# Tuning a minibinder against a Streptomyces DUF6197 protein

The target, a DUF6197 family protein from Streptomyces: MTNPQLAAVYEKAADVIRLNHHHKGAFYDGMATLTRERSQVAVCSLGALSLVLTGSPQPPADFDDCDPTYQDAVWFLSWRIQSAVVSEDPEERIADWNDQSERTEEEVAAAFESAARDIEFMFAAPALKAVA

The starting 73-residue minibinder: MTEEEIDEFVDRKGGKPPLKDTPEEAERRERYEAEKRAAQRAFVRESLARDGAPPTLAEFIAFAKEFQRRRRA

A model of the two together, with the target as the first chain:
């Protein structure tokens, strides 16, 4: 997966958060799906990433055996946020951060946008390192 | 990549820290975050010295995984 592809995933996730709105306590607003499409209901941060990558706000059941793009997106975001839990599981760290009472929709969207910019600016392309 | 760019990259975080921590929890989290930043800064400097370039995303993710794994030791 390339840097521009991951940056695009984060930018789209920010759009999802703003359009579908932010959800806490679950990956998506399950009660809302009684009357709306699952792709349109409020999502948490992990749900937004999953929706962008797979079309479903339900994250992969087995994180260690899933789309590498989803894995990379989760690991990089998990490094950037400040979670109260000290877990090796990056999904758990993101879920804790997402569900904090002070977390706002704009802050979540901005975190995705900031991550996209760092990917575009702060990391070397693999081709540059391959010749070294 | 200048020292200012390294600091910006290392110190830019997505959102504010948890605000519901007790003083003890906040101190522990601050120490953990400082350790993360110091390790990240060292990692980026090592890449610049070795390769003349910052890390790739793949290299960074491997570093992040190893950093988290070590905390259990």
């Amino acid at each position: 997966m390339t840097n521009p592809q991951l940056a695009a995933v984060y930018e789209k996730a920010a759009d999802v958060i703003r359009l579908n709105h932010h959800h806490k306590g679950a990956f998506y607003d399950g009660m809302a799906t009684l009357t709306r499409e699952r792709s349109q209901v409020a999502v948490c941060s992990l749900g937004a990433l999953s929706l962008v990558l797979t079309g479903s706000p339900q994250p992969p059941a087995d994180f260690d055996d899933c789309d590498p793009t989803y894995q990379d997106a989760v690991w990089f975001l998990s490094w950037r946020i400040q979670s109260a839990v000290v877990s090796e599981d990056p999904e758990e760290r993101i879920a804790d951060w997402n569900d904090q009472s002070e977390r706002t929709e704009e802050e979540v969207a901005a975190a995705f946008e900031s991550a996209a910019r760092d990917i575009e600016f702060m990391f070397a392309a693999p081709a540059l390192k391959a010749v070294a | 990549m200048t020292e200012e760019e390294i600091d910006e990259f290392v110190d830019r975080k997505g959102g504010k820290p948890p605000l519901k921590d007790t003083p003890e929890e906040a101190e522990r989290r601050e120490r953990y975050e400082a350790e993360k930043r110091a390790a990240q800064r060292a990692f980026v400097r090592e890449s610049l010295a070795r390769d003349g370039a910052p890390p790739t995303l793949a290299e960074f993710i491997a570093f992040a995984k190893e950093f988290q794994r070590r905390r259990r030791a």

All structures and binding effects here were computed, and would need experiments to confirm them.

## 1. K16L and K36Y

Together, K16L and K36Y were predicted to weaken binding greatly. The binder's loop residue K16 had formed a salt bridge with target E107, while K36 in helix 2 had rested against target W79 and hydrogen-bonded to its backbone. The variant could not be placed reliably on the target, so neither substitution could be singled out. The starting sequence remained the working design.

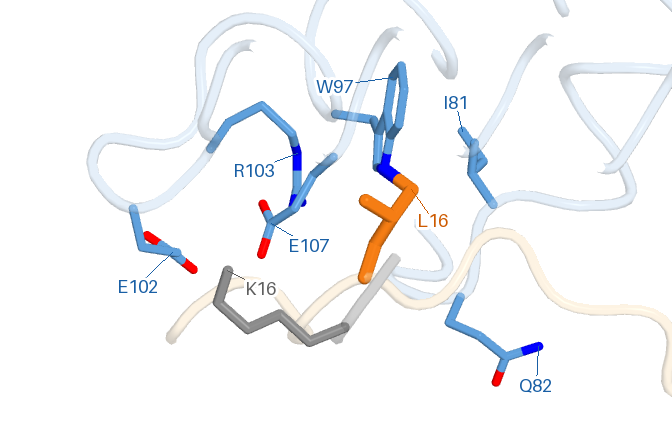
K16L, with the old side chain gray, the new one orange, and target residues including R103 and E107 blue. The close-ups each come from a single predicted structure, whose polar contacts are dashed; the text follows the consensus of the predictions, so the two can differ.

## 2. K65Y

With K65Y, the modelled complex seemed more loosely bound. Both side chains at this helix 3 position touched target W75, but the binder's I61 lost its contact with that tryptophan, perhaps crowded out by the new ring. K65 stayed.

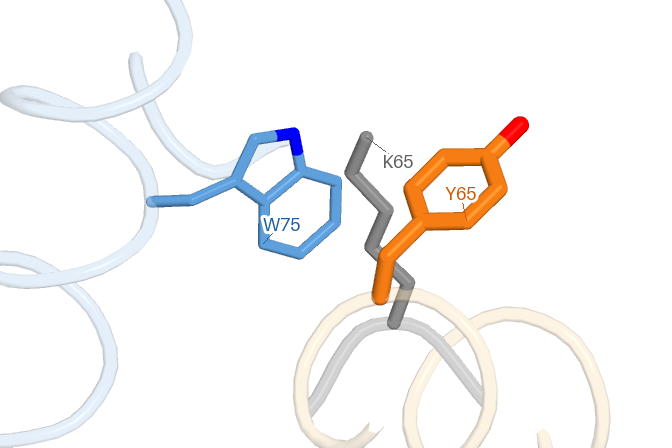
K65Y beside target W75.

## 3. F9Y and A64I

Compared with the working design, F9Y plus A64I was computed to be positive for binding. In helix 3, A64 had touched only target W79, whereas isoleucine also reached W75 and F76, plausibly filling space among their rings. In helix 1, Y9 kept the contact with target M122 but gave up D118 and F123. Neither substitution was tested alone, and both were carried forward.

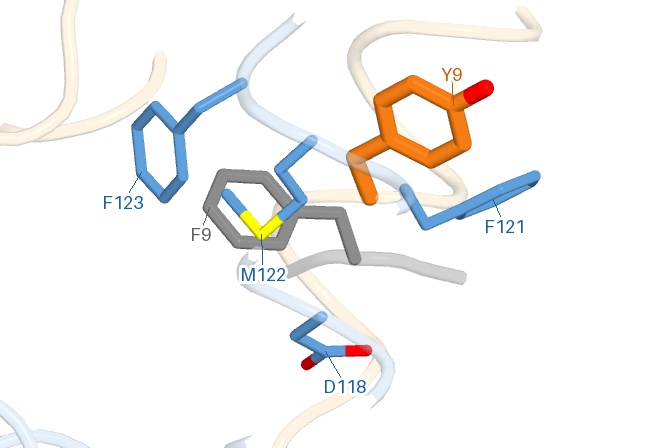
F9Y near target D118, F121, M122 and F123.

## 4. Q40M and R72K

Introducing Q40M and R72K left predicted binding about steady. Binder position 40 traded a hydrogen bond to target W79 for nonpolar contact, while position 72 stayed against target E88 but lost its salt bridge. Gains and losses may have balanced, and neither substitution was kept.

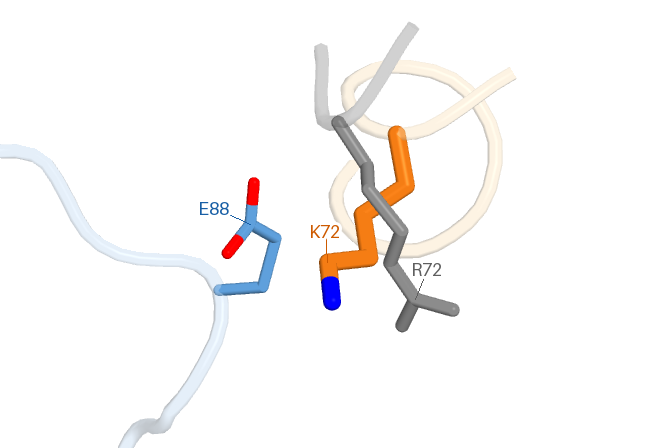
R72K beside target E88.

## 5. R29V and F60A

The variant with R29V and F60A was expected to come out behind the working design. F60 in helix 3 had nestled among target F76, W79 and F123, but alanine made no lasting contact. In helix 2, V29 lost arginine's hydrogen bond to the backbone of target S83. Either loss could have mattered, and both substitutions were dropped.

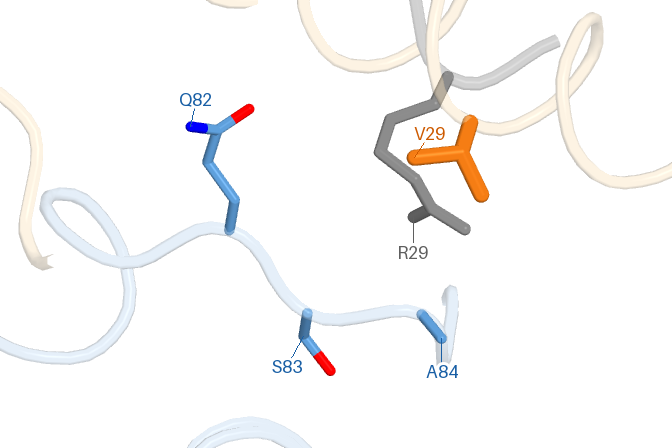
R29V near target Q82, S83 and A84.

## 6. K13F

Modelling suggested that, upon K13F, the binder gained affinity. This helix 1 lysine had only grazed the target, whereas phenylalanine settled against target F76 and F123, the rings already touched by binder F60. An aromatic side chain probably suited this oily patch better than a charged one. K13F joined the working design.

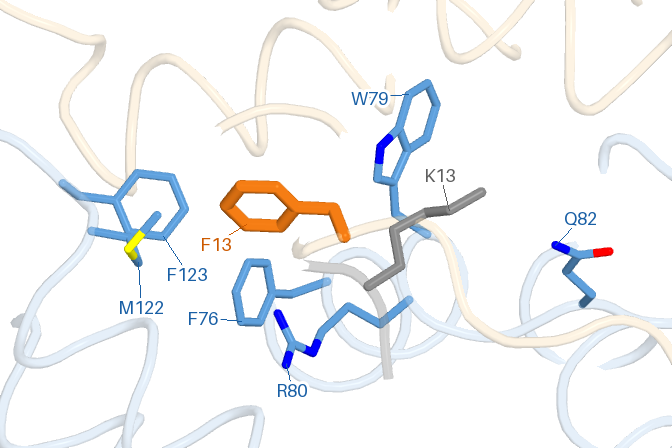
K13F with target residues including F76, W79 and F123.

## 7. P54F and F60Q

P54F and F60Q sharply weakened predicted binding. In the binder's loop, F54 reached target F121, M122 and A125 but lost a backbone hydrogen bond to K129. Q60 touched only target M122, abandoning F76, W79 and F123. As in variant 5, removing the F60 ring was a likely cost, though it was never tested alone. The pair was discarded.

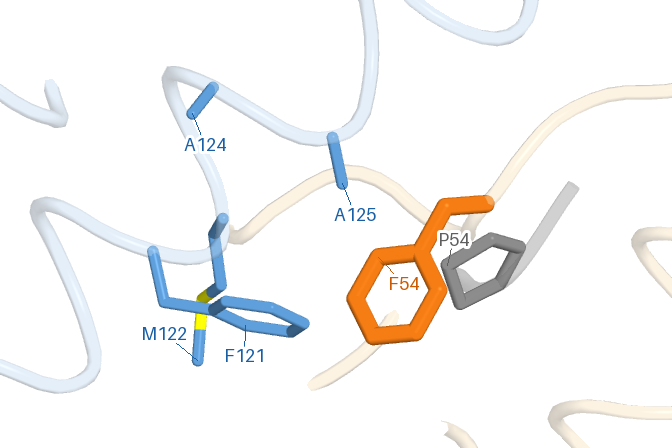
P54F near target F121, M122, A124 and A125.

## 8. R12Y and R29Q

With R12Y and R29Q, the computed complex appeared less tightly bound. R12 in helix 1 had made a salt bridge with target D118; tyrosine lay against target R80 and S114 instead. Binder position 29 switched its hydrogen bond from target Q82 to the S83 backbone. Binder F13 also lost both aromatic partners, suggesting that helix 1 had shifted. Both arginines stayed.

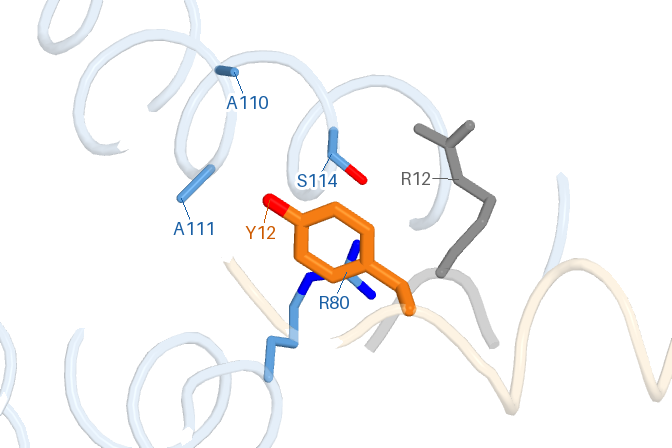
R12Y near target R80 and S114, with the old binder overlaid on the new pose.

## 9. E25R

Against the working design, E25R was computed to be roughly flat for binding. In helix 2, arginine leaned on target A84, which glutamate had only brushed. That contact apparently added little, and the substitution was left out.

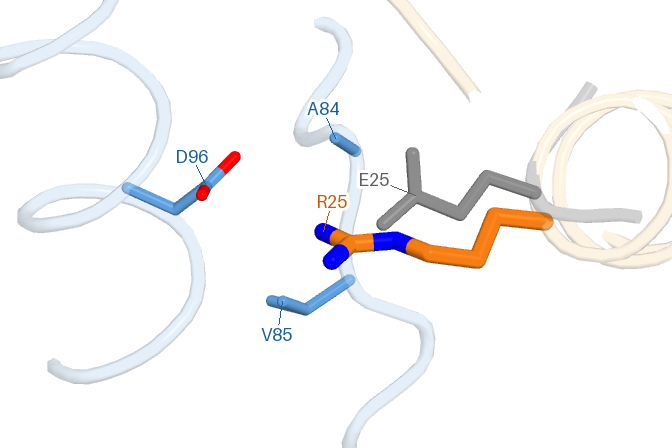
E25R near target A84, V85 and D96.

## 10. L57M

Introducing L57M gave looser predicted binding. This helix 3 position kept target N3, I119 and F123 as neighbours but exchanged F76 for L6. Branched leucine may have fitted the aromatic patch better than flexible methionine, and it was retained.

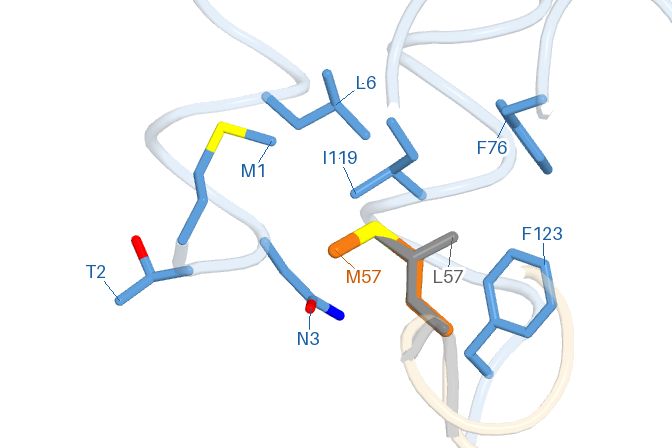
L57M among target N3, L6, F76, I119 and F123.

## 11. K16Y

The K16Y variant was predicted to fall behind the working design. Tyrosine gained contacts with target W97 and A111, plus hydrogen bonds to R103 and A110. However, the salt bridge to target E107 vanished, as did the binder loop's backbone hydrogen bonds to target Q82 and E102. The new contacts seemingly could not repay those losses, so K16 stayed.

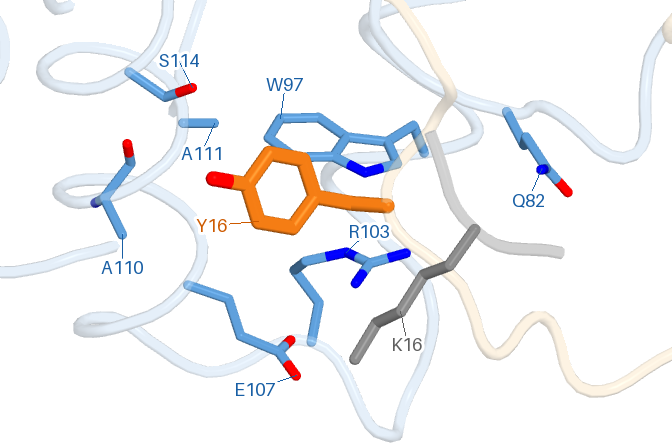
K16Y with target residues including W97, R103, E107 and A111.

## 12. E33D

Upon E33D, modelling suggested a large loss of affinity. The helix 2 glutamate had lain against target Q82, and aspartate, with the same charge but one carbon less, hydrogen-bonded to it instead. These contacts did not explain so large an effect. E33 was kept.

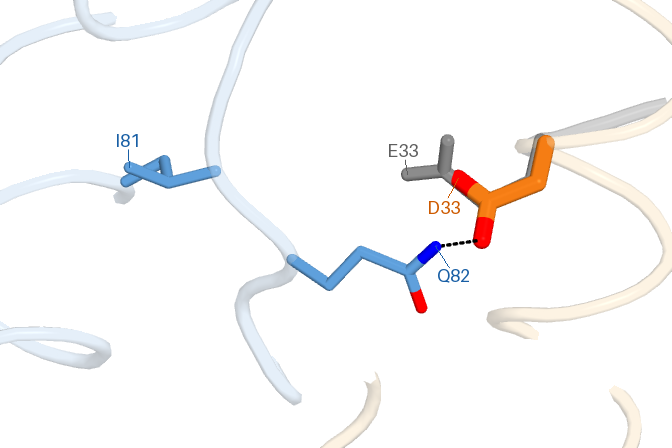
E33D near target I81 and Q82.

## 13. A53G and P55V

A53G and P55V weakened binding in the model. In the loop before helix 3, G53 lost alanine's faint contacts, while V55 kept the backbone hydrogen bond to target A124 and added contact with F123. The contacts offered no clear cause, though both substitutions could have made the loop floppier. Neither was adopted.

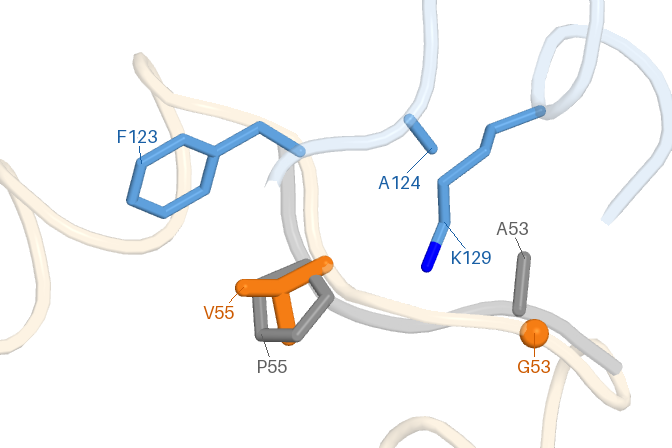
P55V and A53G near target F123, A124 and K129.

## 14. L19T and E25Q

With L19T and E25Q, the predicted complex seemed more tightly bound. In the binder's loop, T19 preserved leucine's contact and backbone hydrogen bond with target E102 and added a side-chain hydrogen bond, a natural pairing for a hydroxyl. Q25, like glutamate, only skimmed target A84. The contacts pointed toward T19, but its effect was not isolated. Both entered the working design.

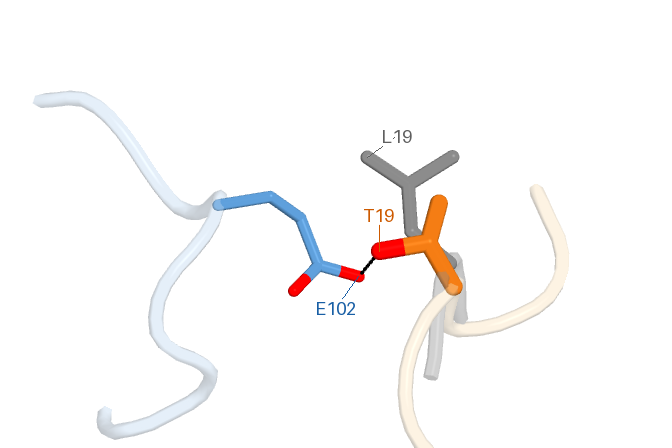
L19T beside target E102.

## 15. K36F

Relative to the working design, K36F was computed to be strongly negative for binding. As in variant 1, a ring at binder position 36 came with no dependable binding arrangement. Phenylalanine's side chain cannot supply lysine's hydrogen bond to the backbone of target W79, and its bulk may not have fitted. K36 stayed.

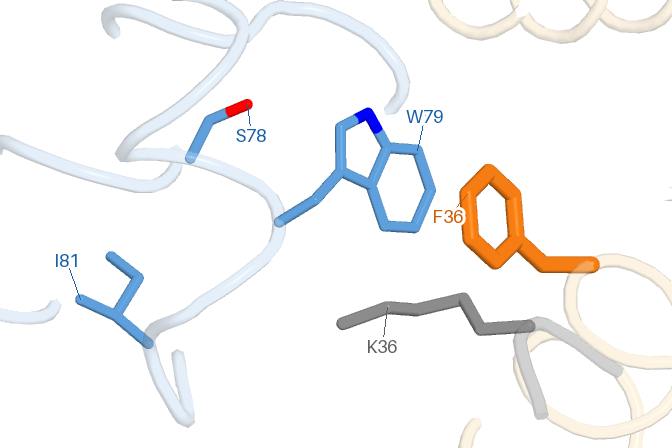
K36F near target S78, W79 and I81.

## 16. R29N

Introducing R29N led to looser modelled binding. Both side chains hydrogen-bonded to target Q82, so that contact did not explain the result. Elsewhere, target R93 gained a salt bridge with binder E33 but also came near binder K36, a possible source of repulsion. R29 was retained.

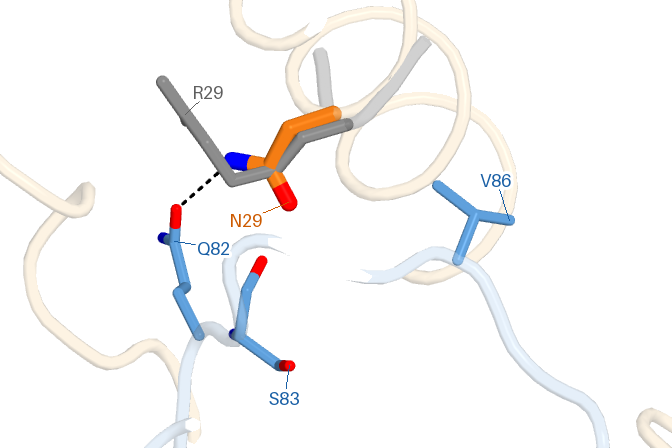
R29N near target Q82, S83 and V86.

## What this target wants from a binder

The best design was variant 14, carrying F9Y, K13F, L19T, E25Q and A64I. It was predicted to bind far better than the start.

Its sequence: MTEEEIDEYVDRFGGKPPTKDTPEQAERRERYEAEKRAAQRAFVRESLARDGAPPTLAEFIAFIKEFQRRRRA

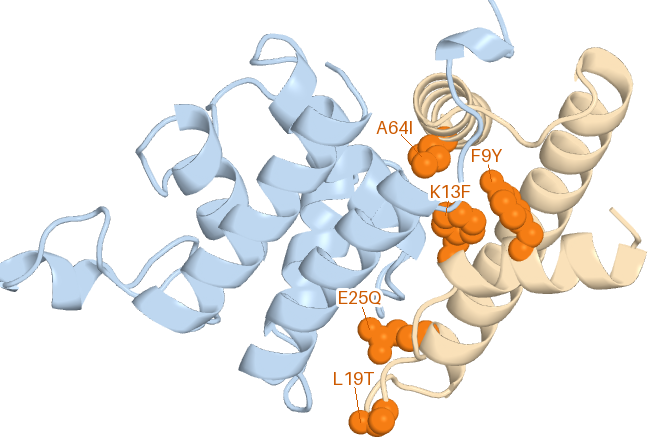
The final complex, with the target pale blue, the binder pale orange and the substituted side chains as orange spheres.

The predictions favored covering target W75, F76, W79 and F123 with aromatic or branched nonpolar side chains, supplied by binder F13, L57, F60 and I64, with Y9 alongside on target M122.

Around that core, they favored specific polar partners. Positively charged binder R12 and K16 met target D118 and E107, binder K36 bonded to the backbone of target W79, and the hydroxyl of binder T19 met target E102. Beside target Q82, the binder's long R29 and E33 fared better than shorter replacements.

They argued against rings at binder positions 16, 36 and 65, methionine at 57 and, less certainly, a small or polar residue at 60 or a more flexible loop at 53–55. Added bulk was favored where it reached the target's aromatic patch, but not where it displaced a salt bridge or the K36 hydrogen bond.